# Nanobody variants against a Bifidobacterium DUF6725 family protein

Target, a DUF6725 family protein from Bifidobacterium: MPIPREIPTGARIVARVCEGVDPSDHRMKFRDYVGHVRSWDGHTLEMTRDATANGSRPEQRVTIDVDSIVTIKPVPERPSSRP

Starting nanobody, numbered sequentially along the chain: QVQLVETGGGSVQAGDSLTLSCAASERLDDYYTLGWYRQVPGKEREPVAALYPAFDTTNYADSVEGRFTISRDNAKNTMYLRMSSLKPEDTAVYYCAADDSGPDSPGYIYWGQGTQVTVSS

All structures and outcomes here were predicted by computation, not measured, and real binding may differ.

## Y32Q + T57R

Y32Q + T57R was a large predicted regression from the starting design. The binder's Y32, in CDR1, had made no lasting contact, while T57, in CDR2, had rested against target E6. Arginine might have paired with that glutamate, but the variant could not be placed reliably on the target, leaving the cause unclear.

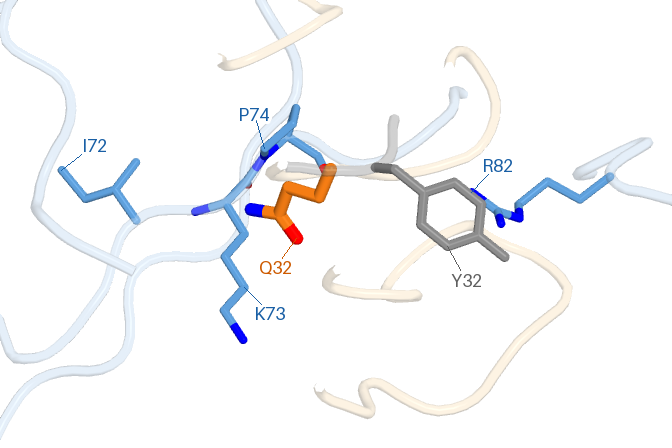
Y32Q laid onto the earlier pose near target I72, K73, P74 and R82, with the old side chain gray, the new one orange and target residues blue. Only one of the repeated predictions is pictured each time, with dashes for its possible hydrogen bonds; the discussion ignores those that don't recur across predictions.

## Y31F + T58P + D104G

Y31F + T58P + D104G made the binder much weaker in prediction. Of the replaced residues, only Y31 in CDR1 had steadily touched the target, at P74, V75 and P76. No dependable complex emerged. Phenylalanine kept the ring, but proline restricts a backbone and glycine loosens it, so altered loop shapes may have contributed.

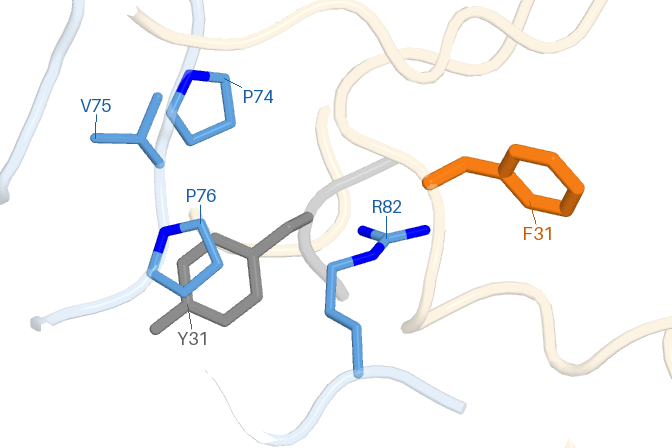
Y31F laid onto the earlier pose beside target P74, V75, P76 and R82.

## T33D + G102K

T33D + G102K was predicted to give a greatly improved binder and became the best design so far. Binder D33 lay against target M1, as threonine had. In CDR3, G102 had grazed target V14 and V75, whereas lysine held no contact, and neighboring S101 gained packing against target P74. Aspartate may have suited the positive amino terminus at M1, but these modest contact changes did not explain so large a gain.

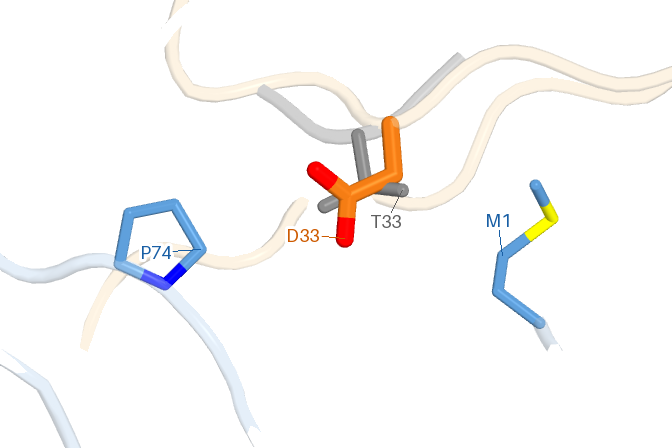
T33D with target M1 and P74.

## L34Q + T57D

L34Q + T57D fell far short of the best design so far in the prediction, and its pose was uncertain. The binder's L34 had only brushed target M1, but this position usually faces a nanobody's core, where glutamine fits poorly. Aspartate at 57 would also have put a negative charge beside target E6. Either could have been responsible.

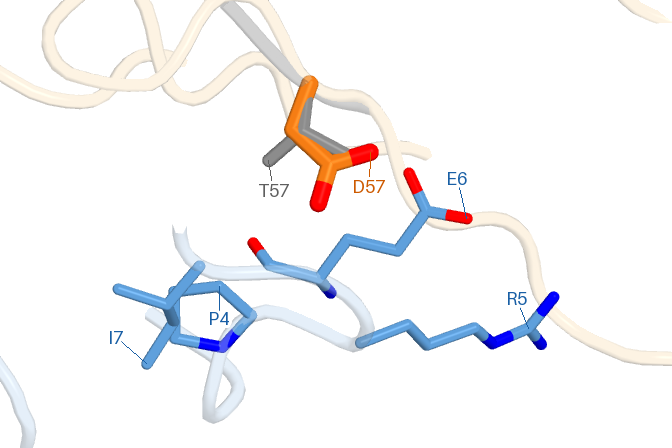
T57D laid onto the earlier pose near target P4, R5, E6 and I7.

## Y31R + F55W

The Y31R + F55W variant was predicted to bind less strongly than the best design so far. Binder R31 gave up tyrosine's packing on target P74 to P76. In CDR2, W55 kept phenylalanine's contacts with target P4, I7, P8, A11, I13 and P74 and extended to I72 and K73. That lysine also gained hydrogen bonds with the binder's D100 backbone and S105, while losing S101. The additions apparently did not offset the losses, though tryptophan's own effect was unresolved.

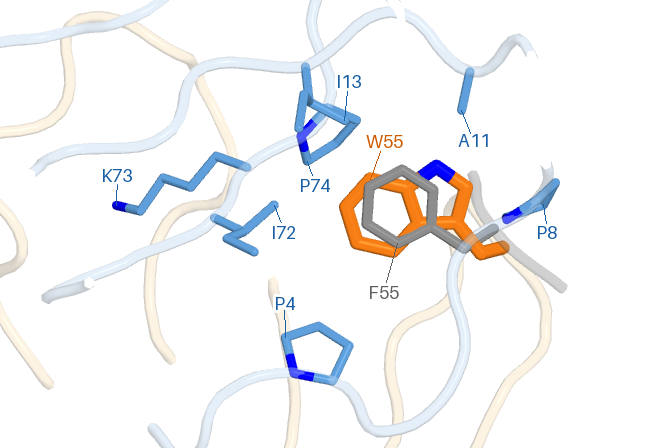
F55W among target P4, P8, A11, I13, I72, K73 and P74.

## L34W + Y52I + F55I

L34W + Y52I + F55I was a severe predicted setback, with no trustworthy pose. The binder's Y52, in CDR2, had hydrogen-bonded to the backbone of target P2 and lain against P4. Isoleucine could not supply that bond, and at 55 it offered less surface to the target's hydrophobic patch. Tryptophan at 34 may also have crowded the nanobody's core.

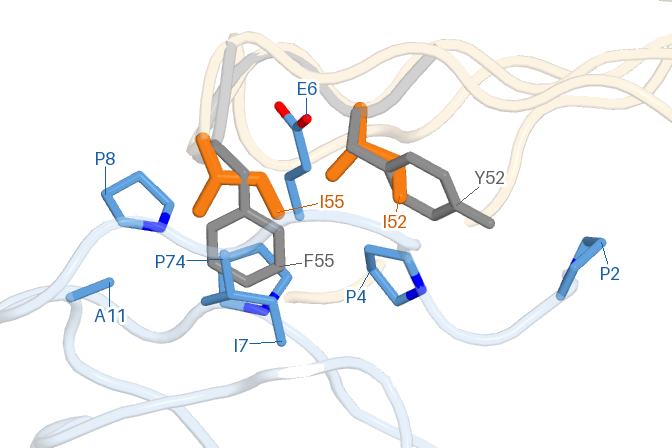
F55I and Y52I laid onto the earlier pose near target P2, P4, I7, P8, A11 and P74.

## Y52T + T57Y

Y52T + T57Y sharply reduced predicted binding, and the variant had no well-defined placement. Threonine retained a hydroxyl at binder position 52 but probably lacked the reach to bond to target P2. Tyrosine at 57 put a large ring where a small side chain had met target E6.

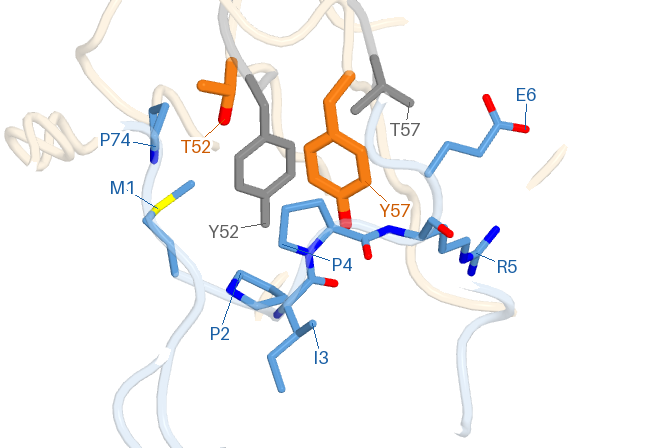
T57Y and Y52T laid onto the earlier pose along target M1 to E6 and P74.

## A54V + T57S + D99E

A54V + T57S + D99E was judged an improved binder in the prediction and was carried forward. Binder V54 kept alanine's contact with target P74, and S57 added a hydrogen bond to the backbone of target E6. In CDR3, E99 preserved the packing on target M1 and the salt bridge to K73 while adding a bond to M1's backbone, plausibly through its longer reach.

Elsewhere, binder Y52 gained contact with M1 and F55 with I72, while D33 lost M1. The new backbone bonds offered a likely explanation, although no substitution was tested alone.

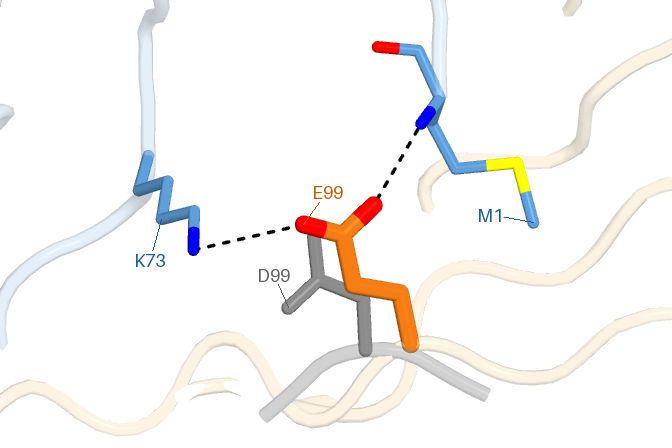
D99E with target M1 and K73.

## Y31F + Y52H + A97V

Y31F + Y52H + A97V heavily underperformed the best design so far in the prediction and gave no reliable complex. The binder's Y31 had covered target P74 and P76, and A97 had just skimmed M1. Histidine at 52, shorter than tyrosine, may have been unable to both pack against target M1 and P4 and bond to P2. Y31F was again accompanied by other substitutions, so its own cost stayed unknown.

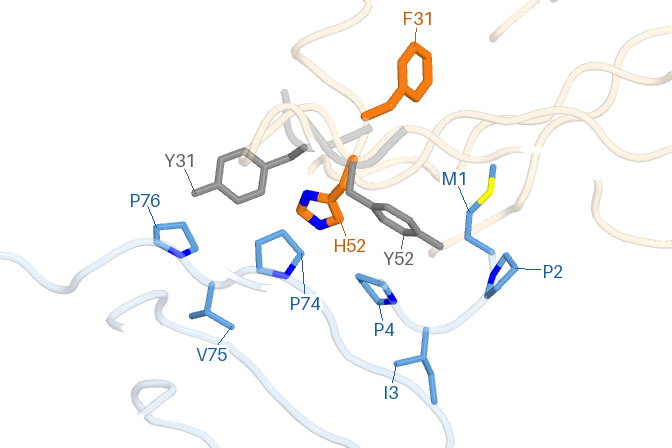
Y52H and Y31F laid onto the earlier pose near target M1 to P4 and P74 to P76.

## D56G + S101V

The D56G + S101V variant was expected to bind more strongly and became the best design so far. Binder position 56 had no persistent target contact before or after, and V101 touched target K73 and P74, as serine had. Valine may have better matched the lysine's hydrocarbon stem and the proline ring, while glycine may have eased the CDR2 turn. The contacts could not distinguish these explanations.

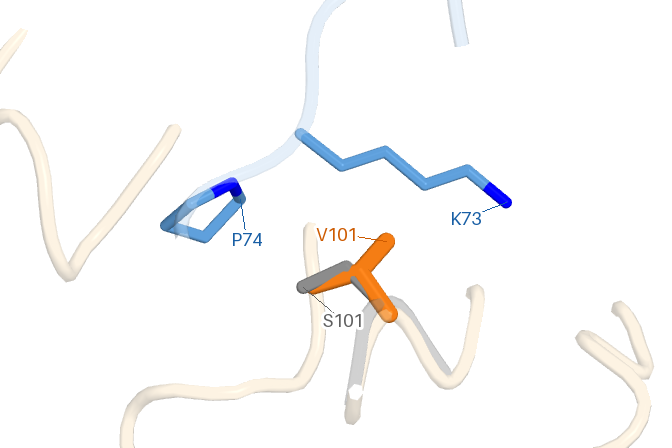
S101V beside target K73 and P74.

## N59S + E99Y

N59S + E99Y marked a steep predicted decline from the best design so far. The binder's N59 had bonded to the backbones of target I3 and R5 and packed against P4 and R5; serine kept only the R5 bond. Y99 still touched target M1 but lost glutamate's backbone bond there and its salt bridge to K73. Both substitutions removed polar anchors, which probably accounted for the decline.

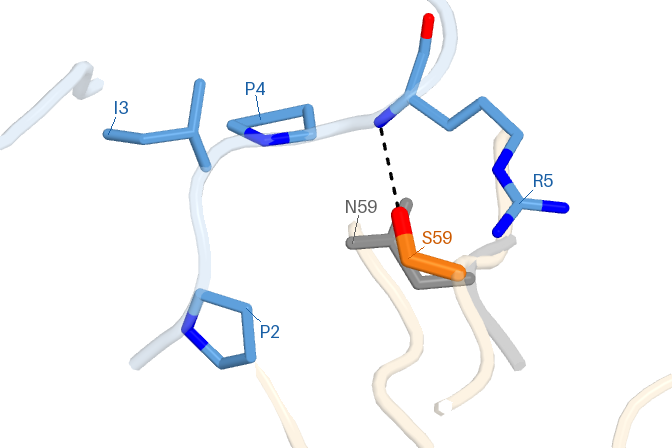
N59S beside target P2, I3, P4 and R5.

## F55H + V101G

F55H + V101G left the binder with far lower predicted affinity and no settled pose. Histidine put a smaller, polar ring where binder F55 had met the target's hydrophobic patch, and glycine removed the side chain lying against target K73 and P74. Lost nonpolar packing was a plausible cause at either site.

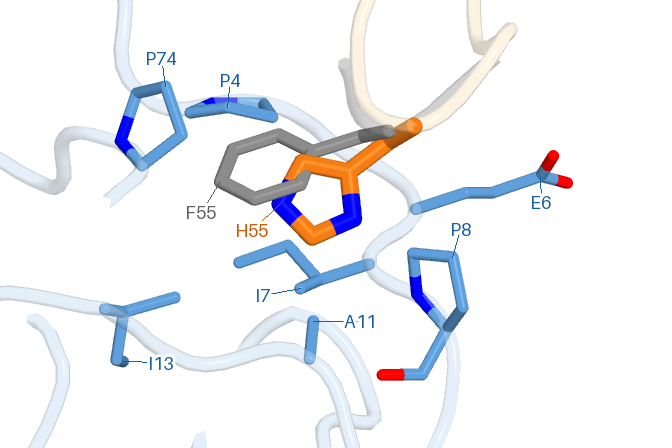
F55H laid onto the earlier pose near target P4, I7, P8, A11, I13 and P74.

## D33T + S57T + V101S

D33T + S57T + V101S, which restored starting residues, gave a greatly impaired binder in the prediction. Each position kept its target contacts: 33 with M1, 57 with E6, including the backbone bond, and 101 with K73 and P74. Binder Y31 gained target V75, but Y37 lost a hydrogen bond to M1's backbone, Y52 lost M1 and F55 lost I72. Small shifts in seating may therefore have mattered more than the direct contacts.

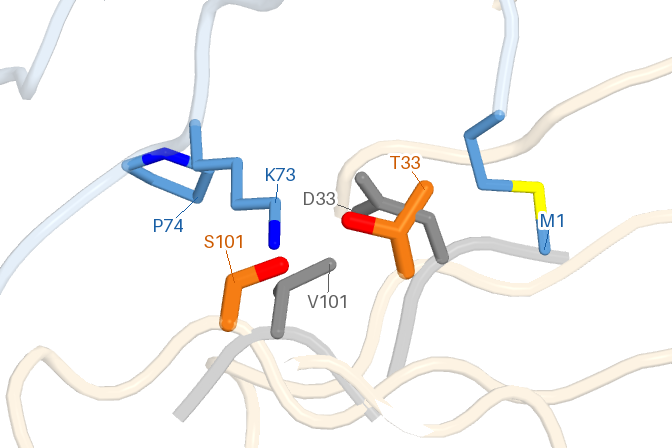
V101S and D33T with target M1, K73 and P74.

## Y31T + F55L

Y31T + F55L trailed the best design so far by a wide predicted margin. Binder T31 no longer held target P74 or P76. L55 retained only target P4 and P8, giving up I7, A11, I13, I72 and P74, and binder Y37 lost its bond to M1. Leucine's hydrophobicity apparently could not replace the breadth of an aromatic ring.

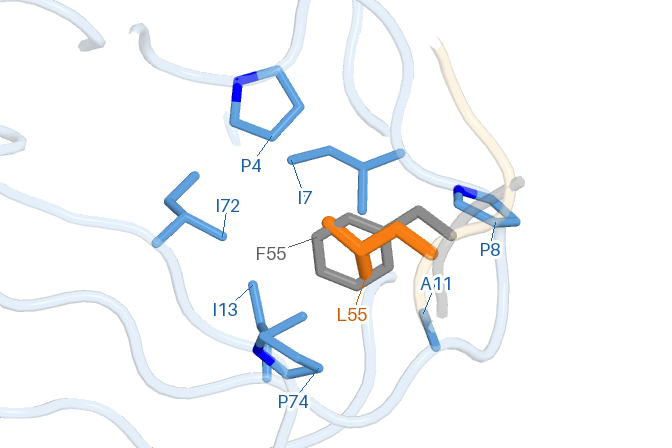
F55L with target P4, I7, P8, A11, I13, I72 and P74.

## D33I + Y52V

The D33I + Y52V variant was predicted to bind far less strongly, and its position on the target was unresolved. Isoleucine removed the binder's negative charge beside target M1, while valine removed the ring against M1 and P4 and the hydroxyl available to P2. Every variant lacking Y52 lost a reliable pose, although each carried other substitutions too.

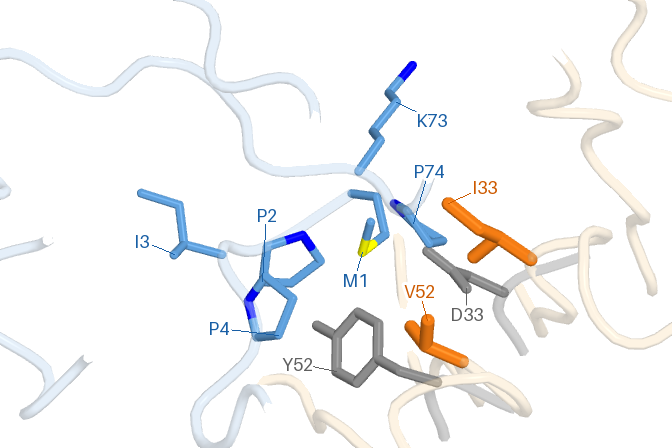
Y52V and D33I laid onto the earlier pose near target M1 to P4, K73 and P74.

## D33N + E99K + V101S

D33N + E99K + V101S was a major predicted regression, and the binder adopted a different pose. Binder N33 left target M1 to hydrogen-bond with E6. K99 formed a salt bridge with E6 in place of glutamate's links to M1 and K73, and S101 left K73 and P74 for a backbone-to-backbone bond with target R5. Turning this acidic part of the binder positive probably disfavored its original place near K73 and the amino terminus.

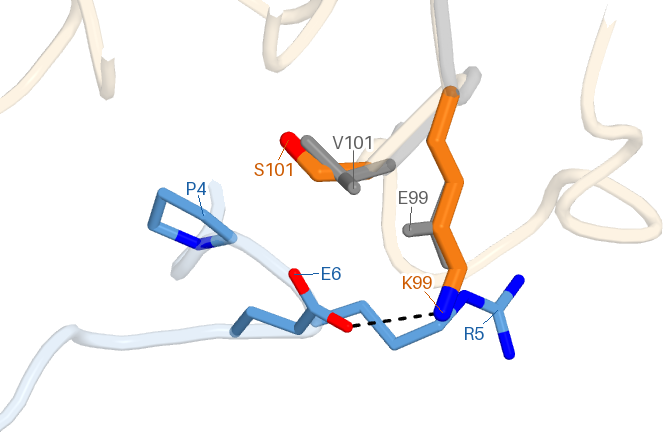
E99K and V101S near target P4, R5 and E6, with the old binder laid onto the new pose.

## Y31W + A50T

Y31W + A50T left predicted binding about unchanged, and the best design so far was kept. Binder W31 added target V75 to tyrosine's P74 and P76, and T50 packed against target M1 and P2, which alanine had hardly reached. However, binder Y37 lost its bond to M1 and Y52 its packing there, so gains and losses may have cancelled.

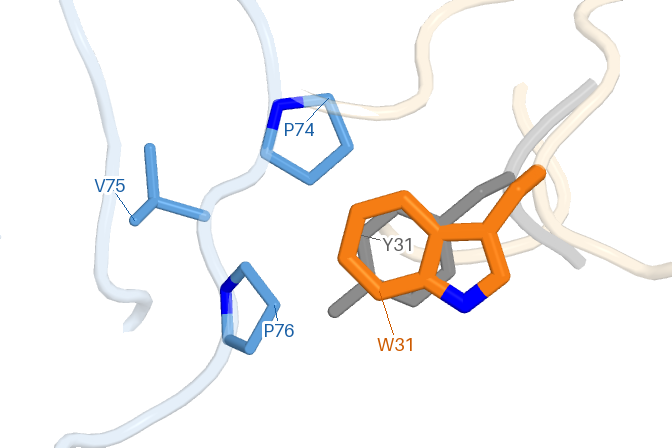
Y31W against target P74, V75 and P76.

## The final design and what the target favors

The best design overall carried T33D + A54V + D56G + T57S + D99E + S101V + G102K. It had a confidently modelled interface and was predicted to bind far better than the start.

Final sequence: QVQLVETGGGSVQAGDSLTLSCAASERLDDYYDLGWYRQVPGKEREPVAALYPVFGSTNYADSVEGRFTISRDNAKNTMYLRMSSLKPEDTAVYYCAAEDVKPDSPGYIYWGQGTQVTVSS

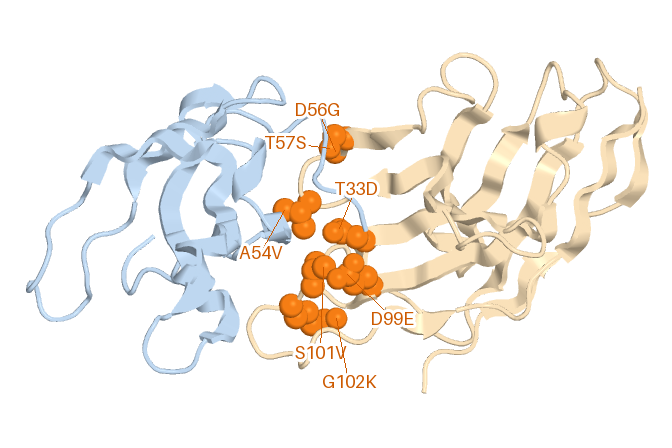
The whole final complex, with the target pale blue, the binder pale orange and side chains differing from the start as orange spheres.

The predictions favored a binder that held both the target's amino-terminal segment and its K73 to P76 stretch. Binder F55 bridged them, covering the hydrophobic patch of P4, I7, P8, A11, I13, I72 and P74. An aromatic residue at 31, tyrosine or possibly tryptophan, covered the target's P74 and P76, with V54 and V101 also packing around P74.

Along the target's first residues, the predictions favored side chains able to bond to exposed backbone: binder Y37 and E99 to M1, Y52 to P2, N59 to I3 and R5, and a small hydroxyl residue, S57, to E6. Acidic binder residues suited the positive sites, with D33 beside M1, E99 paired with K73, and framework D62 and E65 paired with R5. If this sequence is only one domain of a longer chain, its amino terminus may differ in the full protein.

Most substitutions were assessed in combination, so the cautions are provisional. The predictions argued against replacing Y52, smaller residues at 55, arginine or threonine at 31, bulky or charged residues at 57, shortening N59, and removing the negative charges at 33 and 99.